Scientist: Which surface of the target does this nanobody cover?

Colleague: The target is the carrier domain of the nonribosomal peptide synthetase atnA from Emericella nidulans. The binder covers the start of its first helix, the end of a middle helix with the adjoining loop, and the C-terminal region. All structures and changes in binding here come from computation, not measurement.

Scientist: The target sequence is: DPADKLALALSEPISRLLAGDDEAYLETLKGRNIVLSQSGLNSITVVSMRAMIRDKFNADVSIDRLMESTVTIQDVARMIEHGN

The starting nanobody is: QVQLVESGGGLVQAGDSLRLSCAASGRTGSNYIYGWFRQALGKEREFVAVIYWNLGITYYTDSVKGRFTISRDNAKNTVYLQMNSLKPEDTAVYYCARREPGSGGSIYSVEYNDYWGQGTQVTVSS

Co-folded model of the target and the binder:
């Protein structure tokens, strides 16, 4: 599955960004296809997430798309693969 | 400033193998996406394969899966396309391309590549 490779690669950096220093929370996020806006993404951290995606995945996914209420890690992977 | 130079094309028979090379010069060593695209006579340029330089992640168009392998050599700043079990349908000019960071477009798209090589002809006779 084309999107599965990107989603796997996105999981660690996204989970780390959402959890910050909270290692217990990080463990609850790892390996799951989490909904970003329901897992701690907010107007401050979304800027960091967009920058991380640009830096590590060579893609520009808009803040508006990342903040959509139903967007999961796999959705982000599809946005990177197919364009946003 | 950035140049991509393809080599390795030629005339072969069905079932043969070829390896294409794409030597990159200029700014290197970043999170670039490199791709191979091809254009058969009378057709539009189409996606063949891409590789994320830093991540090593690869994708292929369905018709070449299992036969073609994209790879790279960091020390030589070179991208390869190993083409096995070639078919007449693979006949085309093959282009190397590089996508700069921050694109919002599909990784499969011709439109969002910023640099292109000159192309190298691959002809597969039956």
């Amino acid at each position: 599955d084309p999107a599965d490779k990107l989603a796997l690669a996105l999981s660690e950096p996204i989970s780390r960004l959402l959890a910050g220093d909270d290692e217990a929370y990080l463990e609850t996020l790892k390996g799951r296809n989490i909904v970003l806006s329901q897992s701690g993404l907010n107007s401050i951290t979304v800027v960091s997430m967009r920058a991380m995606i640009r830096d590590k995945f060579n893609a520009d996914v808009s803040i508006d798309r990342l903040m959509e209420s139903t967007v999961t890690i796999q959705d982000v992977a599809r946005m990177i693969e197919h364009g946003n | 400033q950035v140049q991509l130079v393809e080599s390795g094309g030629g005339l072969v028979q069905a079932g043969d193998s070829l390896r294409l090379s794409c030597a990159a010069s200029g700014r290197t060593g970043s999170n670039y996406i490199y791709g191979w695209f091809r254009q058969a006579l009378g057709k539009e340029r189409e996606f063949v394969a891409v590789i994320y330089w830093n991540l090593g992640i690869t994708y292929y168009t369905d018709s070449v899966k299992g036969r073609f392998t994209i790879s790279r050599d960091n020390a030589k700043n070179t991208v390869y396309l190993q083409m096995n079990s070639l078919k007449p349908e693979d006949t085309a000019v093959y282009y190397c391309a590089r996508r700069e960071p921050g694109s919002g477009g599909s990784i499969y798209s011709v439109e969002y590549n910023d640099y292109w090589g000159q192309g190298t002809q691959v002809t597969v006779s039956s």

Numbering is sequential along each chain, with no antibody scheme. How do the two meet?

Colleague: The binder's CDR1 lies by target Asn58, and its CDR2 covers target Pro2, Lys5, Leu6 and Phe57. CDR3 reaches from target Asn58 and Asp60 to the stretch around target Glu81.

Scientist: Each trial mutates the binder and is compared with the running best. What does p.Tyr108Arg do?

Colleague: It makes a far poorer predicted binder. Tyr108 in CDR3 rests against target Glu81 and hydrogen-bonds to it, while the mutant has no reliable pose. Arginine might seem a natural partner for glutamate, but opposite charge apparently cannot replace the fit of the ring.

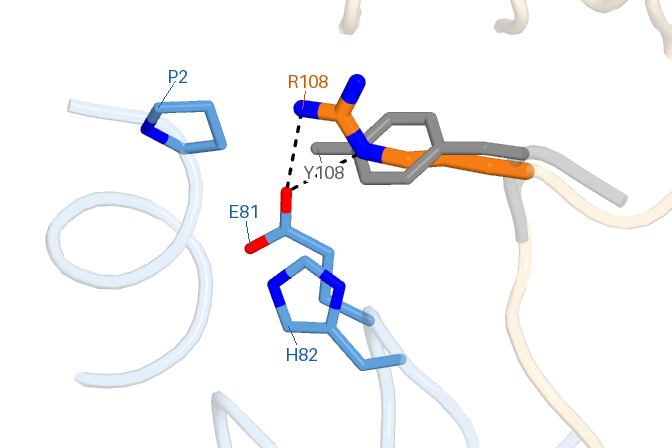
The p.Tyr108Arg site near target Pro2, Glu81 and His82, with the old side chain gray, the new one orange and target residues blue. The close-ups each come from a single predicted structure, whose polar contacts are dashed; the text goes by what most predictions agree on, which may be fewer bonds.

Scientist: How about p.Ile33Val, p.Tyr52Ser and p.Pro101Leu together?

Colleague: Predicted binding is much weaker. Ile33 in CDR1 lies against target Asn58, Tyr52 in CDR2 covers target Leu6 and Phe57, and Pro101 in CDR3 grazes target Arg54 and Asn58. The variant cannot be placed with confidence. Serine would leave a hydrophobic patch uncovered, though any of the three could be responsible.

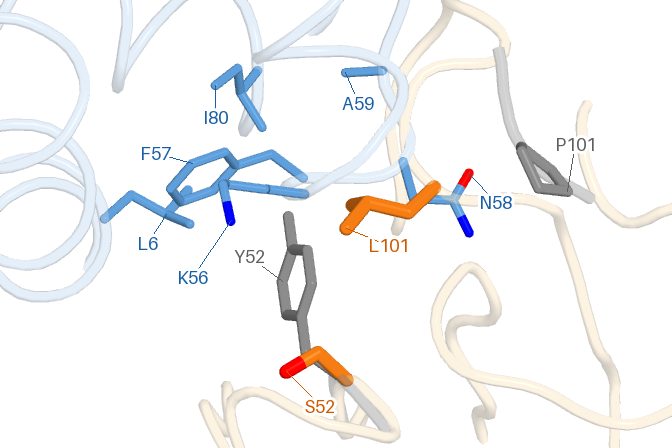
Mutations p.Pro101Leu and p.Tyr52Ser, laid onto the earlier pose, near target Leu6, Phe57 and Asn58.

Scientist: And p.Tyr32Val, p.Ile33Leu and p.Tyr59Glu?

Colleague: That set scores below the running best, with an uncertain pose. Tyr32 only brushes target Asn58, beside the Ile33 contact. Tyr59 in CDR2 lies across target Pro2, Lys5 and Leu6 and hydrogen-bonds to the Pro2 backbone. A charged glutamate may suit that largely nonpolar spot poorly, but its effect is not isolated.

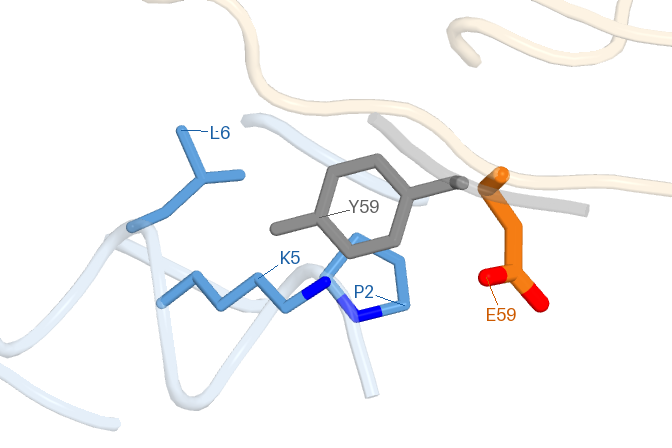
The p.Tyr59Glu site with target Pro2, Lys5 and Leu6.

Scientist: What comes of p.Ile33Val, p.Pro101Arg and p.Gly105Ala?

Colleague: The variant is predicted to bind far more weakly, and no dependable pose emerges. Valine shortens the side chain that meets target Asn58. Pro101 and Gly105 have only marginal contacts, the latter with target Ile80 and Gly83, but proline's rigidity and glycine's freedom may both help shape CDR3.

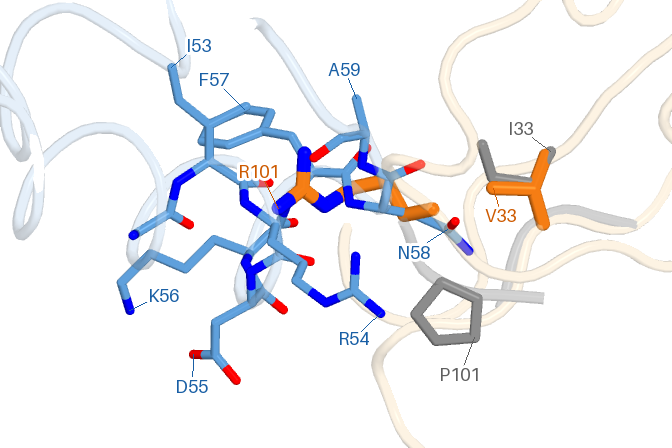
Mutations p.Pro101Arg and p.Ile33Val, laid onto the earlier pose, near target Arg54, Phe57 and Asn58.

Scientist: What about p.Thr58Asn, p.Pro101Ala and p.Ile107Lys?

Colleague: They score far below the running best. The binder's Thr58 makes a backbone hydrogen bond to target Lys5, and Ile107 both leans on target Glu81 and pairs with its backbone. Backbone bonds can survive substitution in principle, but only if the loops hold their shape, and this variant has no trustworthy placement.

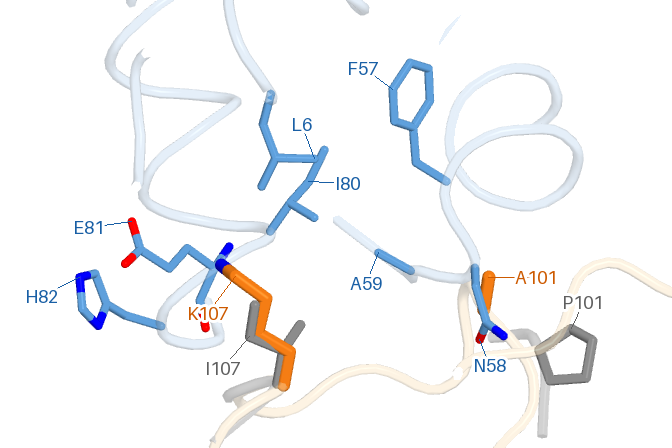
Mutations p.Ile107Lys and p.Pro101Ala, laid onto the earlier pose, near target Asn58, Glu81 and His82.

Scientist: What does p.Leu55Pro do alone?

Colleague: Predicted binding is much weaker. Leu55 in CDR2 sits against target Phe57, and the proline variant finds no clear pose. Proline has less reach and restricts the backbone, so it probably gives up that hydrophobic contact and may distort the loop.

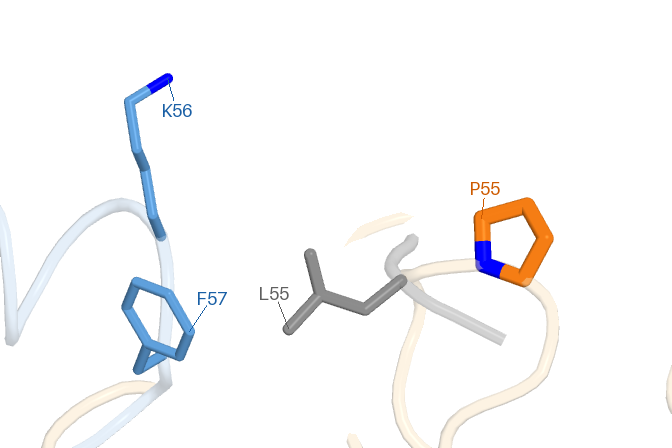
Mutation p.Leu55Pro, laid onto the earlier pose, beside target Lys56 and Phe57.

Scientist: And p.Pro101Tyr, p.Gly104Asn and p.Ser106Arg, all in CDR3?

Colleague: This is a far poorer predicted binder. Besides replacing the proline, it alters Gly104, which pairs backbones with target Asn84, and Ser106, which touches target His82 and hydrogen-bonds to the Glu81 backbone. The new pose is unresolved. Three larger side chains may crowd a loop that runs close to the target.

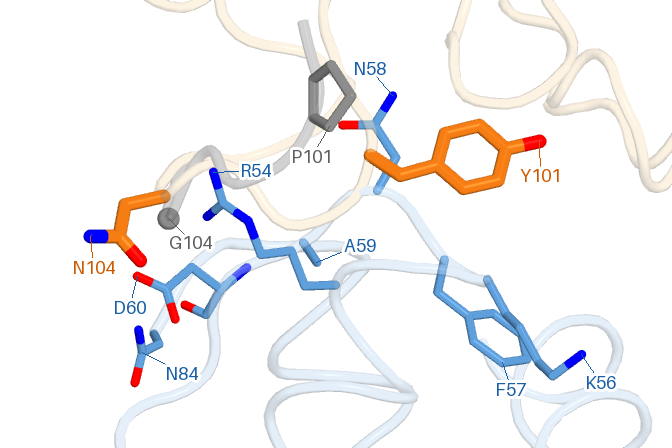
Mutations p.Pro101Tyr and p.Gly104Asn, laid onto the earlier pose, near target Arg54, Asn58 and Asn84.

Scientist: How does p.Arg99Lys fare?

Colleague: It is predicted to bind more tightly and becomes the running best. Lys99 in CDR3 keeps the positive charge and the backbone hydrogen bond to target Asn58. Elsewhere, backbone bonds from Ser103 to target Asp60 and from Gly104 to target Asn84 disappear, so the contacts do not explain the gain.

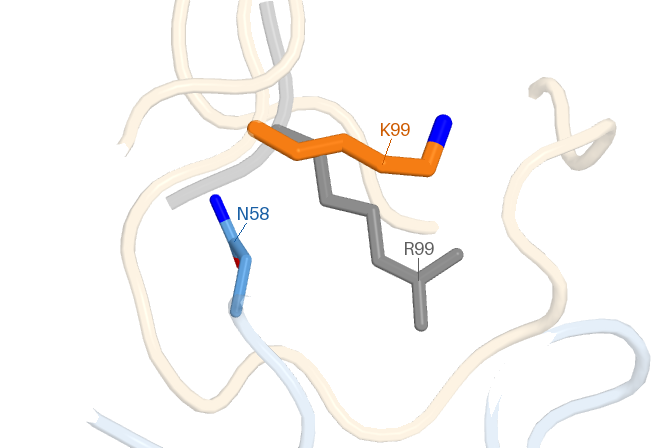
The p.Arg99Lys site beside target Asn58.

Scientist: With Lys99 carried forward, what do p.Ile33Thr, p.Ile57Val and p.Gly105Ile do?

Colleague: Predicted binding is far weaker, and the pose becomes doubtful. The first two trim side chains that meet target Asn58 and Lys5, respectively. The third adds branched bulk where glycine skims target His82 and Gly83. Lost packing and crowding are both plausible.

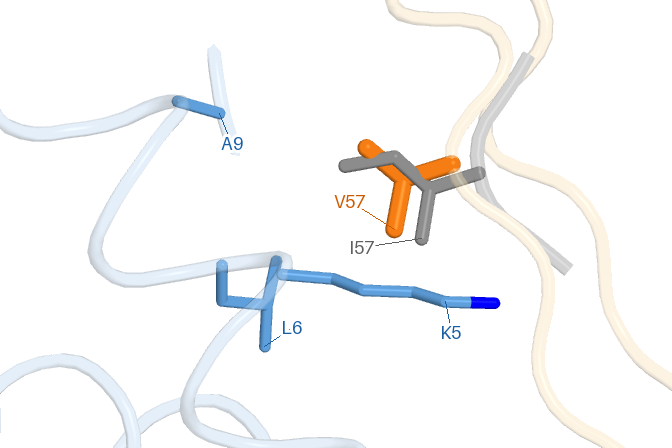
The p.Ile57Val site with target Lys5, Leu6 and Ala9.

Scientist: And p.Thr58Ile, p.Gly102Asp and p.Ser106Thr?

Colleague: The combination scores far below the running best and lacks a credible pose. All three original residues make hydrogen bonds: Thr58 to target Lys5, Gly102 to target Asn58, and Ser106 to the target's Glu81 backbone. Each bond involves a main chain, so small shifts in the loops could disrupt them.

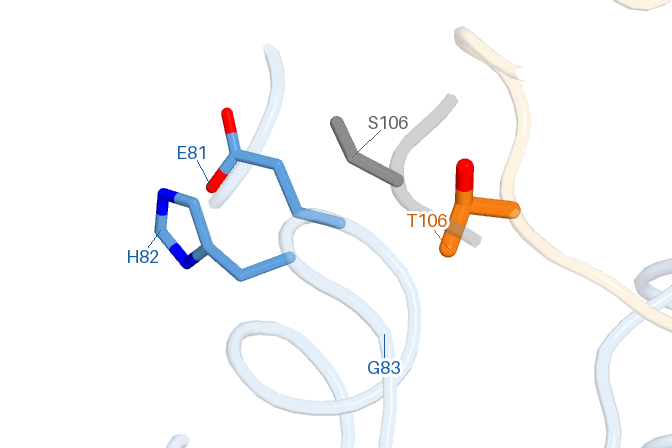
The p.Ser106Thr site with target Glu81, His82 and Gly83.

Scientist: What happens with p.Leu55Glu?

Colleague: It is predicted to bind much more weakly, with no settled pose. Glutamate puts a charge where leucine met the ring of target Phe57, and nearby target Lys56 evidently does not compensate. Taken with the proline result, this suggests a need for a nonpolar side chain with leucine's reach.

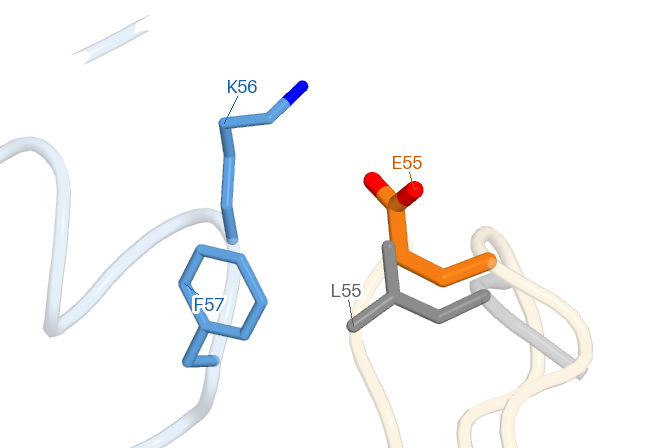
The p.Leu55Glu site beside target Lys56 and Phe57.

Scientist: How about p.Tyr52His, p.Gly102Thr and p.Tyr108Val?

Colleague: They give a much poorer predicted binder that cannot be positioned reliably. Histidine offers target Leu6 and Phe57 a smaller, more polar ring, and valine cannot make tyrosine's hydrogen bond to target Glu81. Threonine also restricts the backbone that bonds to target Asn58. Their effects cannot be separated.

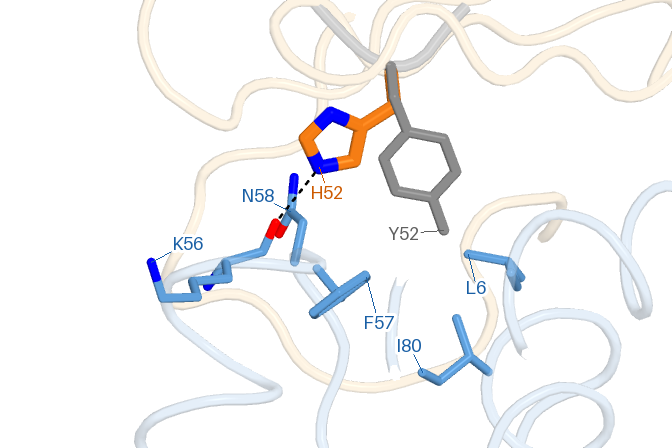
The p.Tyr52His site with target Leu6, Phe57 and Ile80.

Scientist: What does p.Pro101Arg do by itself?

Colleague: Predicted binding is far weaker, and the pose is again uncertain. Proline's contact with target Arg54 and Asn58 is so light that its value probably lies in shaping the loop. The new arginine might also be repelled by target Arg54.

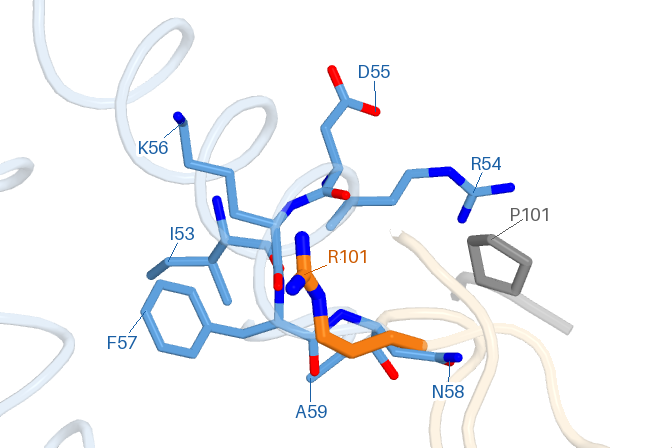
Mutation p.Pro101Arg, laid onto the earlier pose, near target Arg54, Asp55 and Asn58.

Scientist: And p.Tyr32Arg, p.Tyr59Ile and p.Ser103Asp?

Colleague: That is a better predicted binder, and all three carry forward into the running best. Arg32 has no consistent target contact, and Asp103 grazes target Asp60 where serine grazed target Asn58. Ile59 still touches target Pro2 but loses tyrosine's hydrogen bond and its contacts with target Lys5 and Leu6.

Scientist: Then where might the gain come from?

Colleague: Possibly from the neighbors settling differently. Asn31 gains a hydrogen bond to target Asn58, Pro101 sits more firmly against that residue, and Ile57 reaches target Leu6. Against that, Asn31 loses its packing with target Asp55, and Gly102 its bond to target Asn58. No single mutation can take the credit.

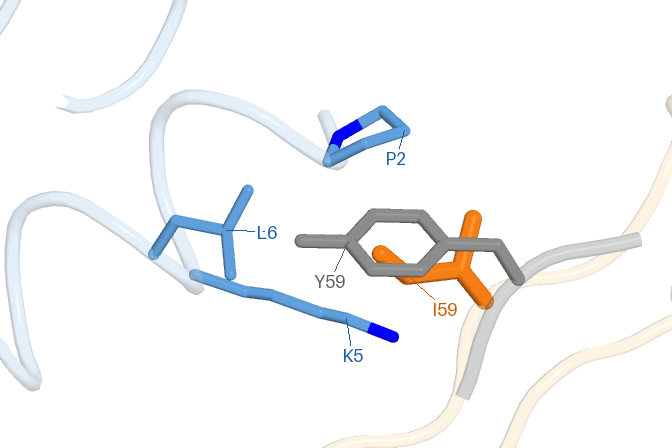
The p.Tyr59Ile site with target Pro2, Lys5 and Leu6.

Scientist: What does p.Tyr108Asn do on that background?

Colleague: It scores far below the running best, without a convincing pose. Tyr108 here lies against target Glu81 and His82 and hydrogen-bonds to the glutamate. Asparagine can donate hydrogen bonds too, but probably lacks the reach and flat surface needed.

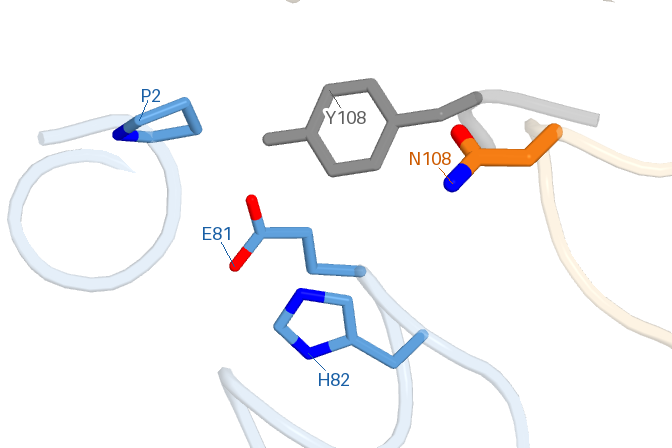
The p.Tyr108Asn site with target Pro2, Glu81 and His82.

Scientist: And p.Tyr52Asp?

Colleague: The mutant is predicted to bind far more weakly, and its placement is unclear. A short, charged side chain replaces the ring covering target Leu6 and Phe57. Together with the serine and histidine variants, this suggests the patch needs a large hydrophobic partner.

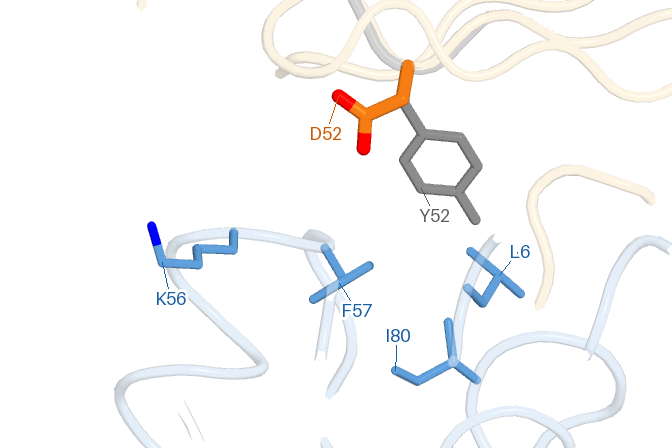
Mutation p.Tyr52Asp, laid onto the earlier pose, near target Leu6, Phe57 and Ile80.

Scientist: What about p.Lys99Arg, p.Asp103Leu and p.Tyr112Ser?

Colleague: Predicted binding is weaker. Arg99 only brushes target Asn58, without lysine's backbone bond, and Ser112 loses tyrosine's faint contact with target Phe57. Leu103 does settle against target Asp60, and Ser106 gains a bond to the target's Glu81 backbone. But Asn31 loses hydrogen bonds to target Lys56 and Asn58, and Pro101 its packing with Asn58. The looser hold there may outweigh the additions.

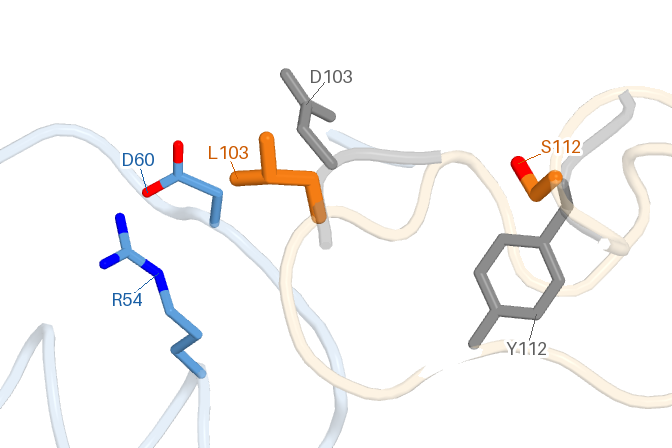
Mutations p.Asp103Leu and p.Tyr112Ser, with the old binder laid onto the new pose, shown with target Arg54 and Asp60.

Scientist: How does p.Pro101Ile fare?

Colleague: It is a far poorer predicted binder. Isoleucine still lies against target Arg54 and Asn58, and the backbones of Glu100, Ile101 and Gly102 all gain bonds to that asparagine. Asn31 gains contact with target Asp55 but loses two hydrogen bonds to target Asn58, while Ile57 loses target Leu6. Without proline, CDR3 seems to rearrange at the other loops' expense.

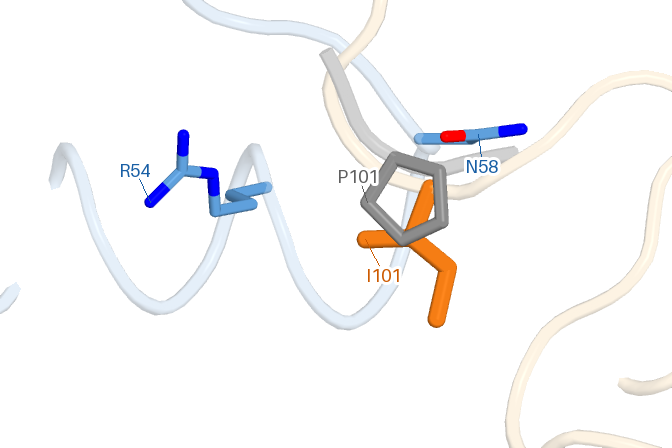
The p.Pro101Ile site with target Arg54 and Asn58.

Scientist: And p.Ile57Ser, p.Lys99Trp and p.Gly105Ser?

Colleague: They score far below the running best, leaving no reliable pose. Serine removes Ile57's nonpolar surface from target Lys5 and Leu6, and tryptophan adds bulk where Lys99 bonds to target Asn58. Gly105, which skims target Ile80 through Gly83, gains a side chain. Any of these could contribute.

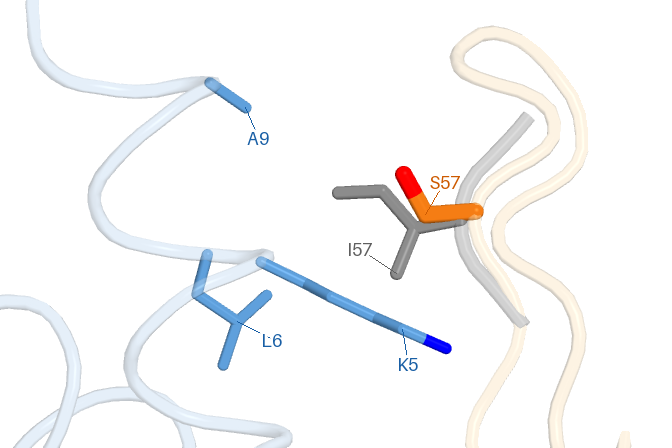
Mutation p.Ile57Ser, laid onto the earlier pose, near target Lys5, Leu6 and Ala9.

Scientist: Which design is best overall?

Colleague: The one carrying p.Tyr32Arg, p.Tyr59Ile, p.Arg99Lys and p.Ser103Asp. Its predicted binding is much stronger than the starting nanobody's, although the modelled interface is only moderately confident.

Its sequence is: QVQLVESGGGLVQAGDSLRLSCAASGRTGSNRIYGWFRQALGKEREFVAVIYWNLGITIYTDSVKGRFTISRDNAKNTVYLQMNSLKPEDTAVYYCARKEPGDGGSIYSVEYNDYWGQGTQVTVSS

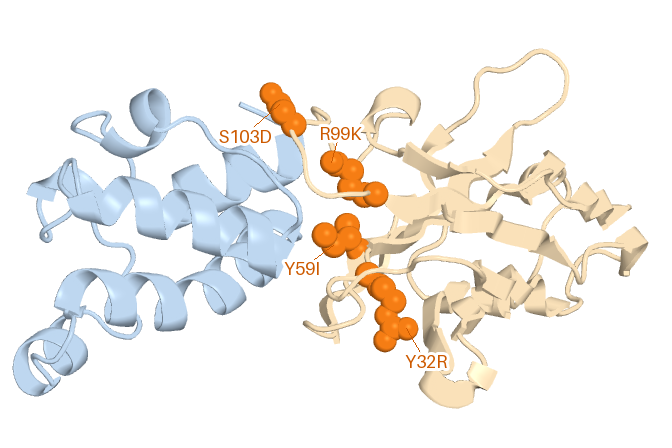
The final complex, with the target pale blue, the binder pale orange and side chains that differ from the start as orange spheres.

Scientist: So what does this target want from a binder?

Colleague: The predictions favor large hydrophobic side chains over target Leu6 and Phe57, namely Tyr52 and Leu55, with Ile57 alongside. At target Glu81 and His82 they favor Tyr108, a ring that can also hydrogen-bond, beside backbone pairing from Ser106 and Ile107. Around target Asn58 they favor hydrogen bonds from Asn31 and Lys99, with packing from Ile33 and Pro101. Lysine is preferred to arginine at binder position 99, and every variant lacking Pro101 fares worse.

They argue against putting charge on the hydrophobic patch, or trading Tyr108 for a residue that offers only charge or polarity. Shrinking Ile33 or Ile57 and replacing the CDR3 glycines also look risky, though those mutations appear only in combinations. Extra hydrogen bonds in one loop are no advantage in these predictions when the neighboring loops lose their hold.